The target is a flavin reductase family protein from Acetobacter tropicalis: MTTLTSDAFRHAMSHFATGVAVVTARGEDGEQGATISALSSVSLDPLMLLICLNRKSSTCRAIEQSGRFGVSILRQSQGAVALHFAGPAKDKQFDDYCVRQEDGLFFVCDALVQIGVEVV

The starting binder is a nanobody: QVQLQESGGGLVAAGGSLRLSCAASGNLSSLNLVGWYRQAPGKERELVASITSRRYTRYADSVKGRFTISRDNAKNTVYLAMASLKPEDTAVYYCAASLYSIWLVNGDEQGLYQYWGQGTQVTVSS

This is the structural model for those sequences.
């Protein structure tokens, strides 16, 4: 019944202040993902998001290769997921934590907000 | 300042096919997310399909495998090819476009679209 609107999106982003999200992308080397704590709604006209990743990270490379990524804003109850994706790349388990879309994007299961982004 | 105009609707028998077109008055390449919505009588408007500027597509579960969205930026046109039509597909179909390249997977993203067409009626008879 309730339609998610620009106001609803703005409200969801307002809850992120100092919160945690997981950025996910699929590149030439497969699925990549990393916990971030620097996500900002840069603009609402036009709608713009800012994420910060280490330039040398495998997740940043996957975004550069594919031009697309997912952002999963985590619930307060998902601290273990946040810790998992903050860890070393070789230990990351995507099948246990993520749901995959037909278009190749994937997101943390049951995240508060799941946002698809195409780099322009 | 973009205007969208749908065409190609009409009456079709169950199992039949239709192709909807959405002509944009402005430069379609400046519109990052384009989609088709539909609204049946007494129902809320719902997403049918969307396509990004890089042509990545998303579909409602109810139309997967039967509908195909595409865009031709050179012709400033977006298409919805509908096959294996069912009476449940009867609705007014709206073309919508967004300057944003962002969508919501676990929510209705209607508020992200700035431009909407007037709609075209599709009626599927049993």
């Amino acid at each position: 019944m309730t339609t998610l609107t620009s106001d609803a999106f703005r409200h969801a982003m307002s809850h992120f202040a100092t919160g945690v999200a997981v950025v996910t992308a699929r590149g030439e080397d497969g699925e990549q993902g990393a916990t971030i704590s620097a996500l900002s709604s840069v603009s609402l006209d036009p709608l713009m998001l800012l994420i910060c990743l280490n330039r040398k990270s495998s997740t940043c490379r996957a975004i550069e290769q594919s031009g697309r990524f997912g952002v999963s804003i985590l619930r307060q109850s998902q601290g273990a997921v946040a810790l998992h994706f903050a860890g070393p790349a070789k230990d990351k388990q995507f099948d246990d934590y993520c749901v995959r879309q037909e278009d190749g994007l994937f997101f943390v299961c049951d995240a508060l907000v799941q946002i698809g982004v195409e780099v322009v | 300042q973009v205007q969208l105009q749908e065409s190609g609707g009409g009456l079709v028998a169950a199992g039949g096919s239709l192709r909807l077109s959405c002509a944009a008055s402005g430069n379609l390449s400046s519109l990052n997310l384009v989609g088709w919505y539909r609204q049946a009588p007494g129902k809320e408007r719902e997403l049918v399909a969307s396509i990004t500027s890089r042509r990545y597509t998303r579909y409602a579960d109810s139309v997967k495998g039967r509908f195909t969205i595409s865009r031709d930026n050179a012709k400033n046109t977006v298409y919805l090819a509908m096959a294996s039509l069912k009476p449940e597909d009867t609705a007014v179909y709206y073309c919508a476009a967004s300057l944003y390249s962002i969508w919501l997977v676990n929510g209705d993203e209607q508020g992200l679209y700035q431009y909407w067409g007037q709609g075209t009626q599709v009626t599927v008879s049993s």

Residues are numbered sequentially along each chain, not by an antibody scheme. The site centres on the target's strand from Leu112 to Glu118. In the binder's CDR3 loop, Ser101, Trp103 and Val105 pair with this strand through backbone hydrogen bonds, while Tyr100 and Ile102 rest against the target's Leu47. The binder's CDR2 meets target residues Glu118 and Arg68, and its framework Lys64 forms a salt bridge with the target's Glu102.

Every structure here, and every verdict on whether a mutation helps, hurts or leaves binding alone, is computed rather than measured.

## Step 1: positions 52 and 102

The binder receives glutamine in place of Thr52, which hydrogen-bonds to the target's Glu118, and leucine in place of Ile102, which packs against target residues Leu47 and Val117. The variant scores far below the starting design. No reliable binding pose emerges, so neither mutation can be singled out.

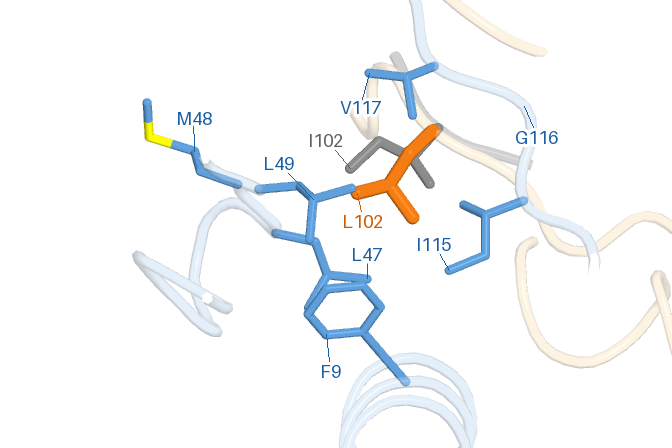
Leucine in place of Ile102 near the target's Leu47 and Val117, with the old side chain gray, the new one orange and target residues blue. Each close-up shows one of several predicted models, with close polar atoms joined by dashes; some don't hold up in repeat predictions, and the text doesn't count them.

## Step 2: positions 104 and 106

Isoleucine goes in place of Leu104, which only grazes the target strand, and glutamine in place of Asn106, which hydrogen-bonds to the target backbone at Ala111, Leu112 and Gln114. The predicted effect is strongly negative, and the pose is uncertain. Glutamine's extra carbon may push the amide out of register with those partners.

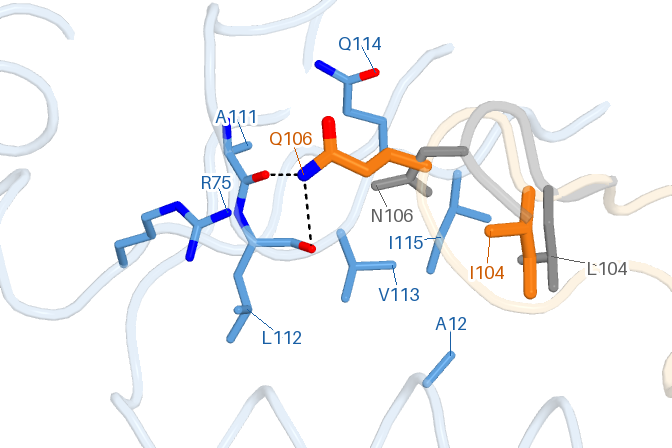
Glutamine in place of Asn106 and isoleucine in place of Leu104, beside target residues Ala111 to Ile115.

## Step 3: position 53

This step puts arginine in place of Ser53, whose side chain and backbone both hydrogen-bond to the target's Glu118. The variant is superior by the score and becomes the running best. Only the backbone bond survives and no salt bridge appears, so the contacts leave the gain unexplained.

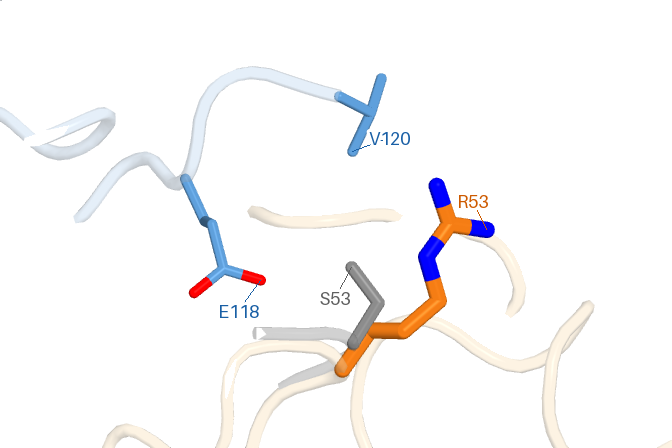
Arginine in place of Ser53, with the target's Glu118 and Val120.

## Step 4: positions 100 and 111

Arginine goes in place of both Tyr100, now packed against target residues Thr5 and Leu47, and Gly111, whose backbone hydrogen-bonds to that threonine. The score is essentially unchanged, and the running best stays. The binder's Arg100 just brushes the target's Leu47, and its Arg111 finds no lasting partner. The original contacts may therefore be dispensable.

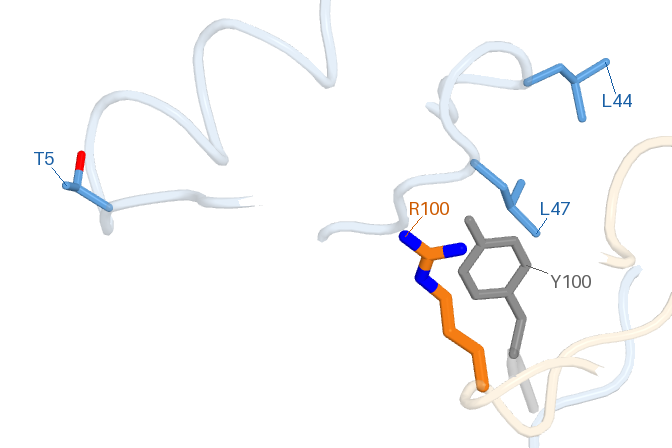
Arginine in place of Tyr100, with the target's Thr5, Leu44 and Leu47.

## Step 5: positions 100 and 112

The binder takes phenylalanine in place of Tyr100 and tyrosine in place of Leu112. Both old residues meet the target's Thr5 and Leu47, the leucine only lightly. This pair is far inferior by the score and yields no trustworthy pose. Since position 100 tolerated a more drastic change in step 4, the bulky ring at 112 is the likelier culprit, though it is not tested alone.

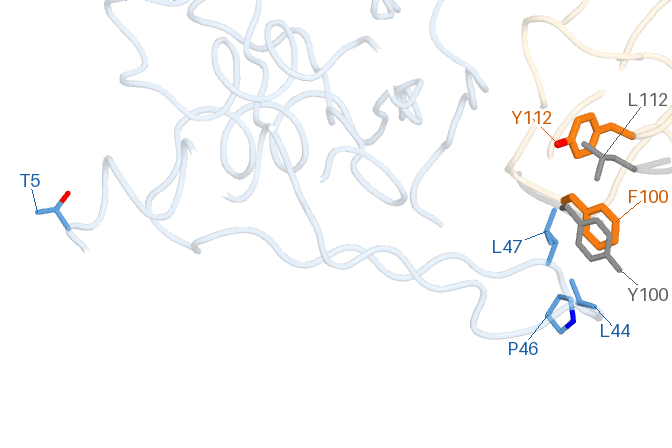
Phenylalanine in place of Tyr100 and tyrosine in place of binder Leu112, near the target's Thr5 and Leu47.

## Step 6: positions 100, 104, 105 and 114

The mutations are phenylalanine in place of Tyr100, isoleucine in place of both Leu104 and Val105, and lysine in place of the binder's Gln114. Val105 pairs backbones with the target's Gln114 and packs on its Phe107. The tyrosine and leucine sit as before, and the glutamine skims the target's Thr5. The variant scores far below the running best. With no dependable pose, the cause remains open.

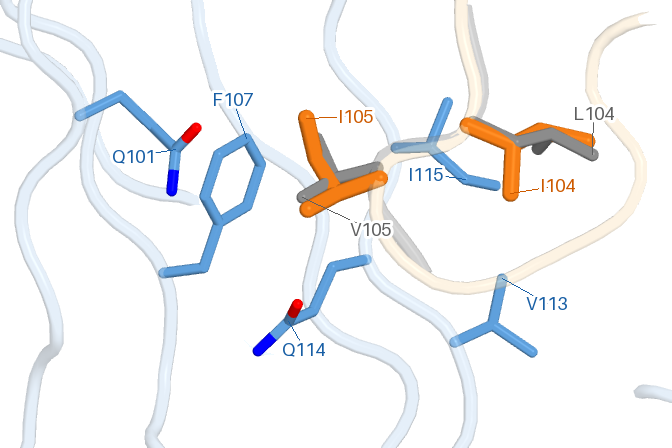
Isoleucine in place of Val105 and Leu104, near the target's Phe107 and Val113 to Ile115.

## Step 7: positions 111 and 114

Leucine goes in place of Gly111, hydrogen-bonded to the target's Thr5, and lysine in place of the binder's Gln114, which lightly touches the same residue. The predicted effect is negative. The leucine keeps the backbone-to-backbone bond but loses the other, while the lysine stays peripheral. That loss is a doubtful explanation, because step 4 gave up both bonds at no net cost.

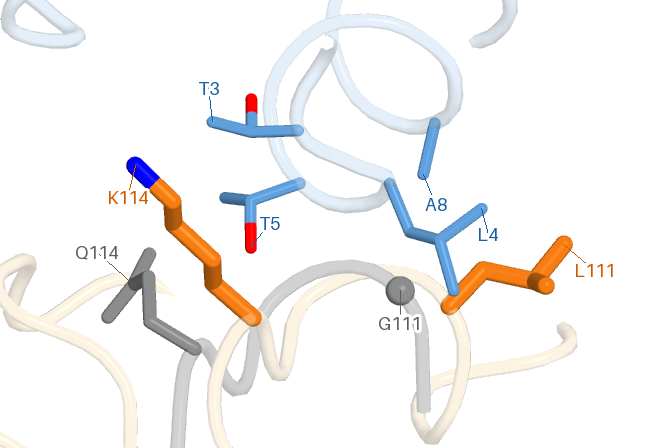
Leucine in place of Gly111 and lysine in place of binder Gln114, beside the target's Thr3 to Thr5 and Ala8.

## Step 8: positions 56 and 107

The binder gets phenylalanine in place of Tyr56, which lies against target residues Arg68, Asp103 and Leu105, and lysine in place of Gly107, which has no stable contact. The variant scores above the running best and replaces it.

Phe56 keeps the same partners, suggesting the hydroxyl is unnecessary. Lys107 hydrogen-bonds to the backbone of the target's Leu112 and packs on its Val113. The binder's Leu104 also settles against target residues Ala12 and Ile115, and its Leu112 against Ala8. A better-seated CDR3 plausibly explains the gain, though the two mutations share the credit.

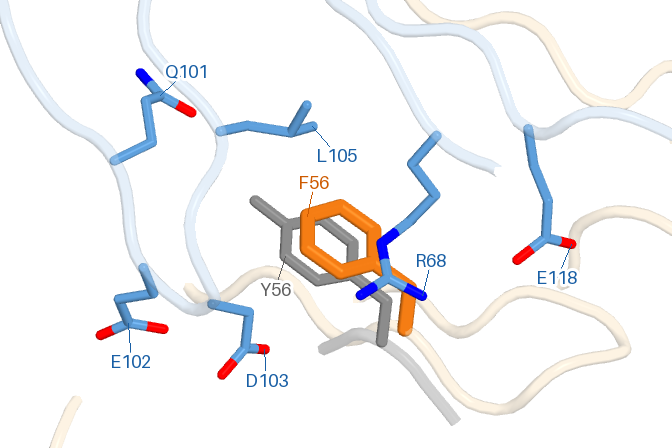
Phenylalanine in place of Tyr56, near the target's Arg68, Asp103 and Leu105.

## Step 9: position 106

Glutamine in place of Asn106 now comes alone, with the asparagine still bonded to the target backbone at Ala111, Leu112 and Gln114. The result is far inferior by the score, with no credible pose. Both side chains end in an amide, so reach is probably what matters: backbone partners can hardly move to accommodate a longer residue. This mutation could account for step 2 by itself.

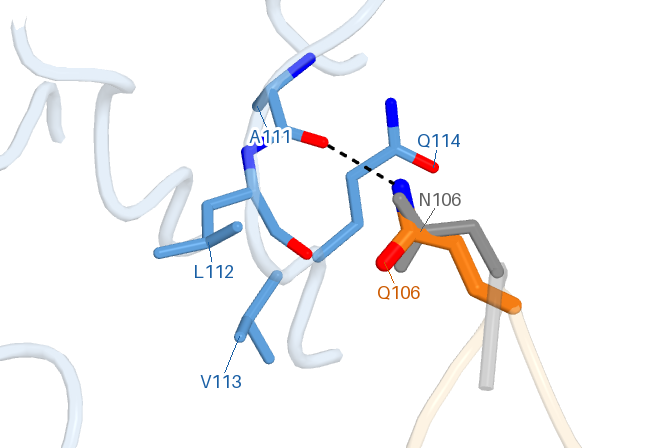
Glutamine in place of Asn106, beside target residues Ala111 to Gln114.

## Step 10: position 112

Isoleucine goes in place of the binder's Leu112, now packed against Thr5, Ala8 and Phe9 of the target's first helix. The predicted effect is large and negative. Isoleucine makes no lasting contact, and the binder's Phe56 and Lys107 lose packing too. The two isomers are similarly hydrophobic, which points to shape: branching next to the backbone may fit poorly here.

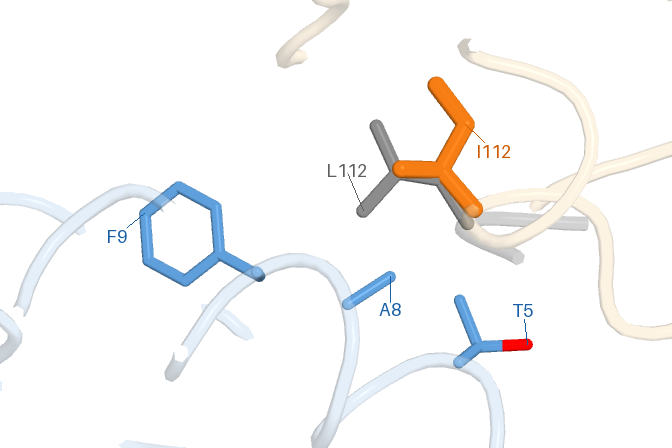
Isoleucine in place of binder Leu112, with the target's Thr5, Ala8 and Phe9.

## Step 11: positions 32, 56, 104 and 109

Arginine goes in place of Asn32 and aspartate in place of Glu109, neither of which holds a target contact. With them come leucine in place of Phe56, still against target residues Arg68, Asp103 and Leu105, and isoleucine in place of Leu104, packed on the target's Ala12 and Ile115. The combination is superior by the score and is carried forward.

The binder's Arg32 reaches the target's Val120, bringing CDR1 into the interface. However, Leu56 loses the target's Leu105, Ile104 touches only lightly, Asp109 remains unengaged, and binder residues 101, 102 and 105 each shed a contact. The new CDR1 packing may help, but the contacts hardly explain the net gain.

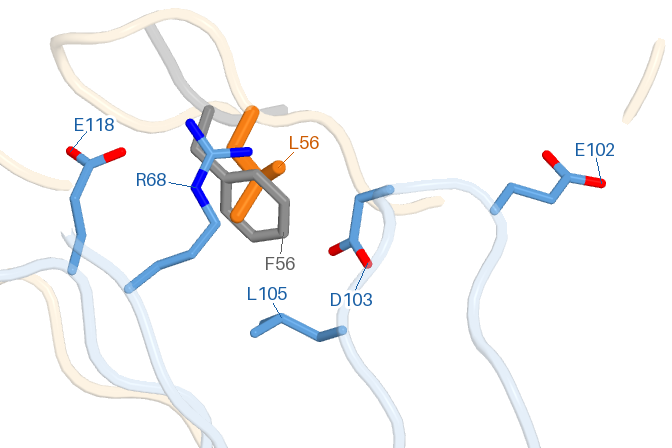
Leucine in place of Phe56, near the target's Arg68, Asp103 and Leu105.

## Step 12: positions 53 and 112

The binder takes alanine in place of Arg53, by now only grazing the target's Glu118, and tryptophan in place of Leu112, which rests on target residues Ala8 and Phe9. The variant scores below the running best. Ala53 remains marginal, while Trp112 keeps the target's Phe9 and trades Ala8 for Leu47. The three contacts shed in step 11 return, but the binder's Lys107 leaves the target's Val113. The large indole may be displacing the loop.

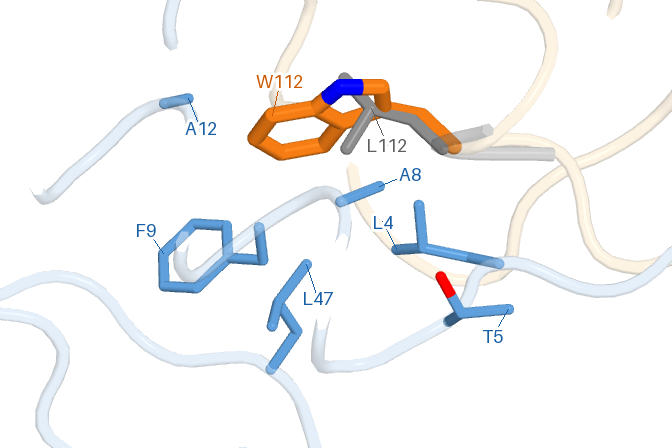
Tryptophan in place of binder Leu112, near the target's Ala8, Phe9 and Leu47.

## Step 13: positions 53 and 101

Serine returns in place of Arg53, with its faint touch on the target's Glu118. Alanine goes in place of Ser101, which packs on that glutamate and pairs with its backbone. The predicted effect is positive, making this the running best.

Both positions keep their contacts, so the hydroxyl at 101 appears expendable. The binder's Arg54 gains hydrogen bonds to the target's Ser66 backbone and to Arg68, despite approaching that arginine's like charge. These bonds may underlie the improvement.

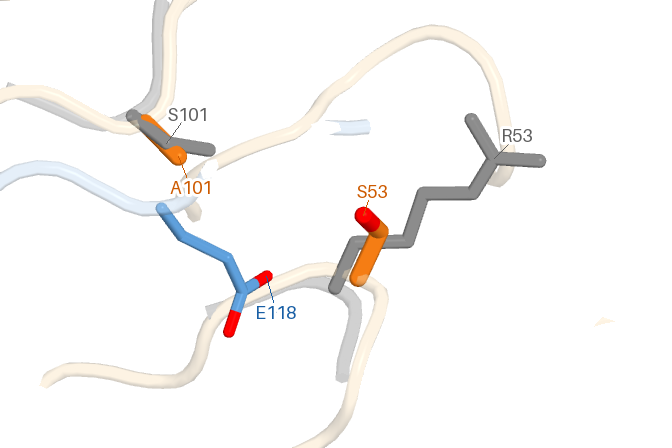
Alanine in place of Ser101 and serine in place of Arg53, with the target's Glu118.

## Step 14: positions 53, 58, 101 and 113

Alanine goes in place of Ser53, serine in place of Arg58 and phenylalanine in place of Tyr113; these lightly touch the target's Glu118, Asp103 and Thr5, respectively. Proline also goes in place of Ala101, paired with the target's Glu118. The variant is far inferior by the score.

Positions 53 and 101 keep their contacts, 58 and 113 lose theirs, and the binder's Arg54 gives up its new bonds. Proline is rigid and lacks a backbone NH, so it may strain the strand pairing, but any of the four could contribute.

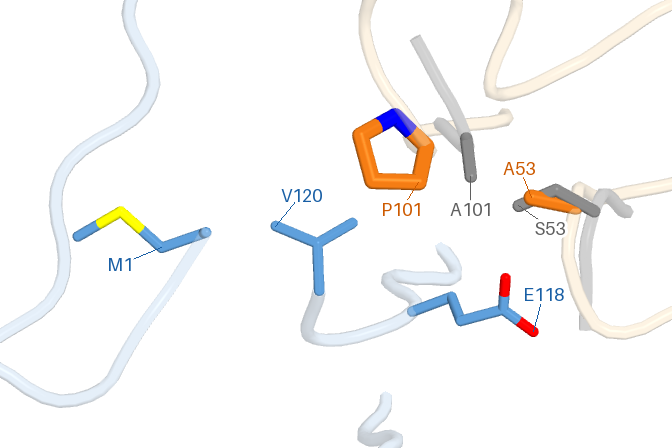
Proline in place of Ala101 and alanine in place of Ser53, near the target's Glu118 and Val120.

## Step 15: positions 56, 102, 106 and 112

The binder receives tyrosine in place of Leu56 and leucine in place of Ile102, which pack on the target's Arg68 and Asp103 and on its Leu47, respectively. It also takes serine in place of Asn106, bonded to the target backbone, and valine in place of Leu112, against the target's Phe9. The variant scores far below the running best.

Leu102 finds target residues Leu49, Ile115 and Val117, but Tyr56 keeps only Arg68, Ser106 makes none of asparagine's bonds, and Val112 loses contact. The binder's Arg54 again drops its added bonds. Given steps 9 and 10, positions 106 and 112 are the leading suspects.

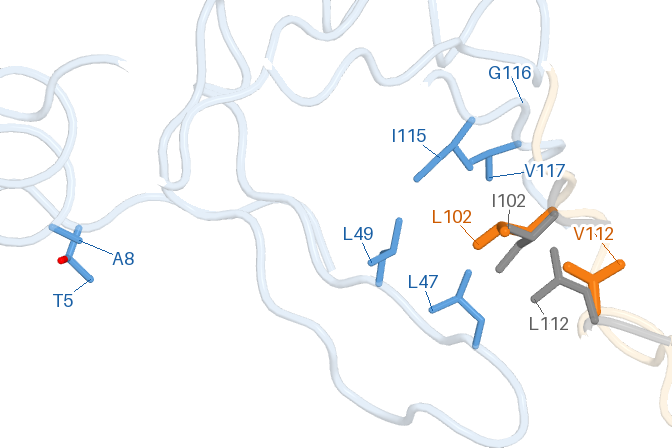
Leucine in place of Ile102 and valine in place of binder Leu112, near the target's Ala8, Leu47, Leu49 and Ile115 to Val117.

## The resulting design

The best design overall comes from step 13: QVQLQESGGGLVAAGGSLRLSCAASGNLSSLRLVGWYRQAPGKERELVASITSRRLTRYADSVKGRFTISRDNAKNTVYLAMASLKPEDTAVYYCAASLYAIWIVNKDDQGLYQYWGQGTQVTVSS

It scores far above the start, with a confidently predicted interface. Its differences from the starting binder are Arg32, Leu56, Ala101, Ile104, Lys107 and Asp109.

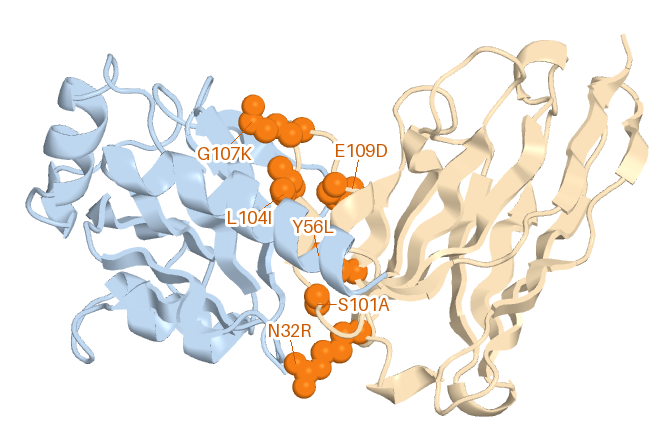
The whole final complex, with the target pale blue, the binder pale orange and side chains that differ from the start as orange spheres.

## What this target wants

The predictions favor a CDR3 that pairs backbones with the target's Glu118, Gly116 and Gln114 through binder positions 101, 103 and 105. Alanine suffices at 101, while Trp103, never varied, supplies broad packing. The clearest side-chain preferences in the binder are asparagine at 106, sized to reach the target backbone, and leucine at 112, against the target's Phe9.

Around this core, the favored binder keeps Thr52 at the target's Glu118, Arg54 bonded to nearby backbone, Ile102 on the target's Leu47 and Lys64 paired with its Glu102. It also has a hydrophobic residue at 56 and long side chains at 32 and 107 that reach the target's Val120 and Val113, though these three were only tested in combinations.

The predictions argue against lengthening or shortening Asn106, against beta-branched or aromatic residues at binder position 112 and, more tentatively, against proline at 101. At 106 and 112, even a chemically conservative mutation carries a large predicted cost.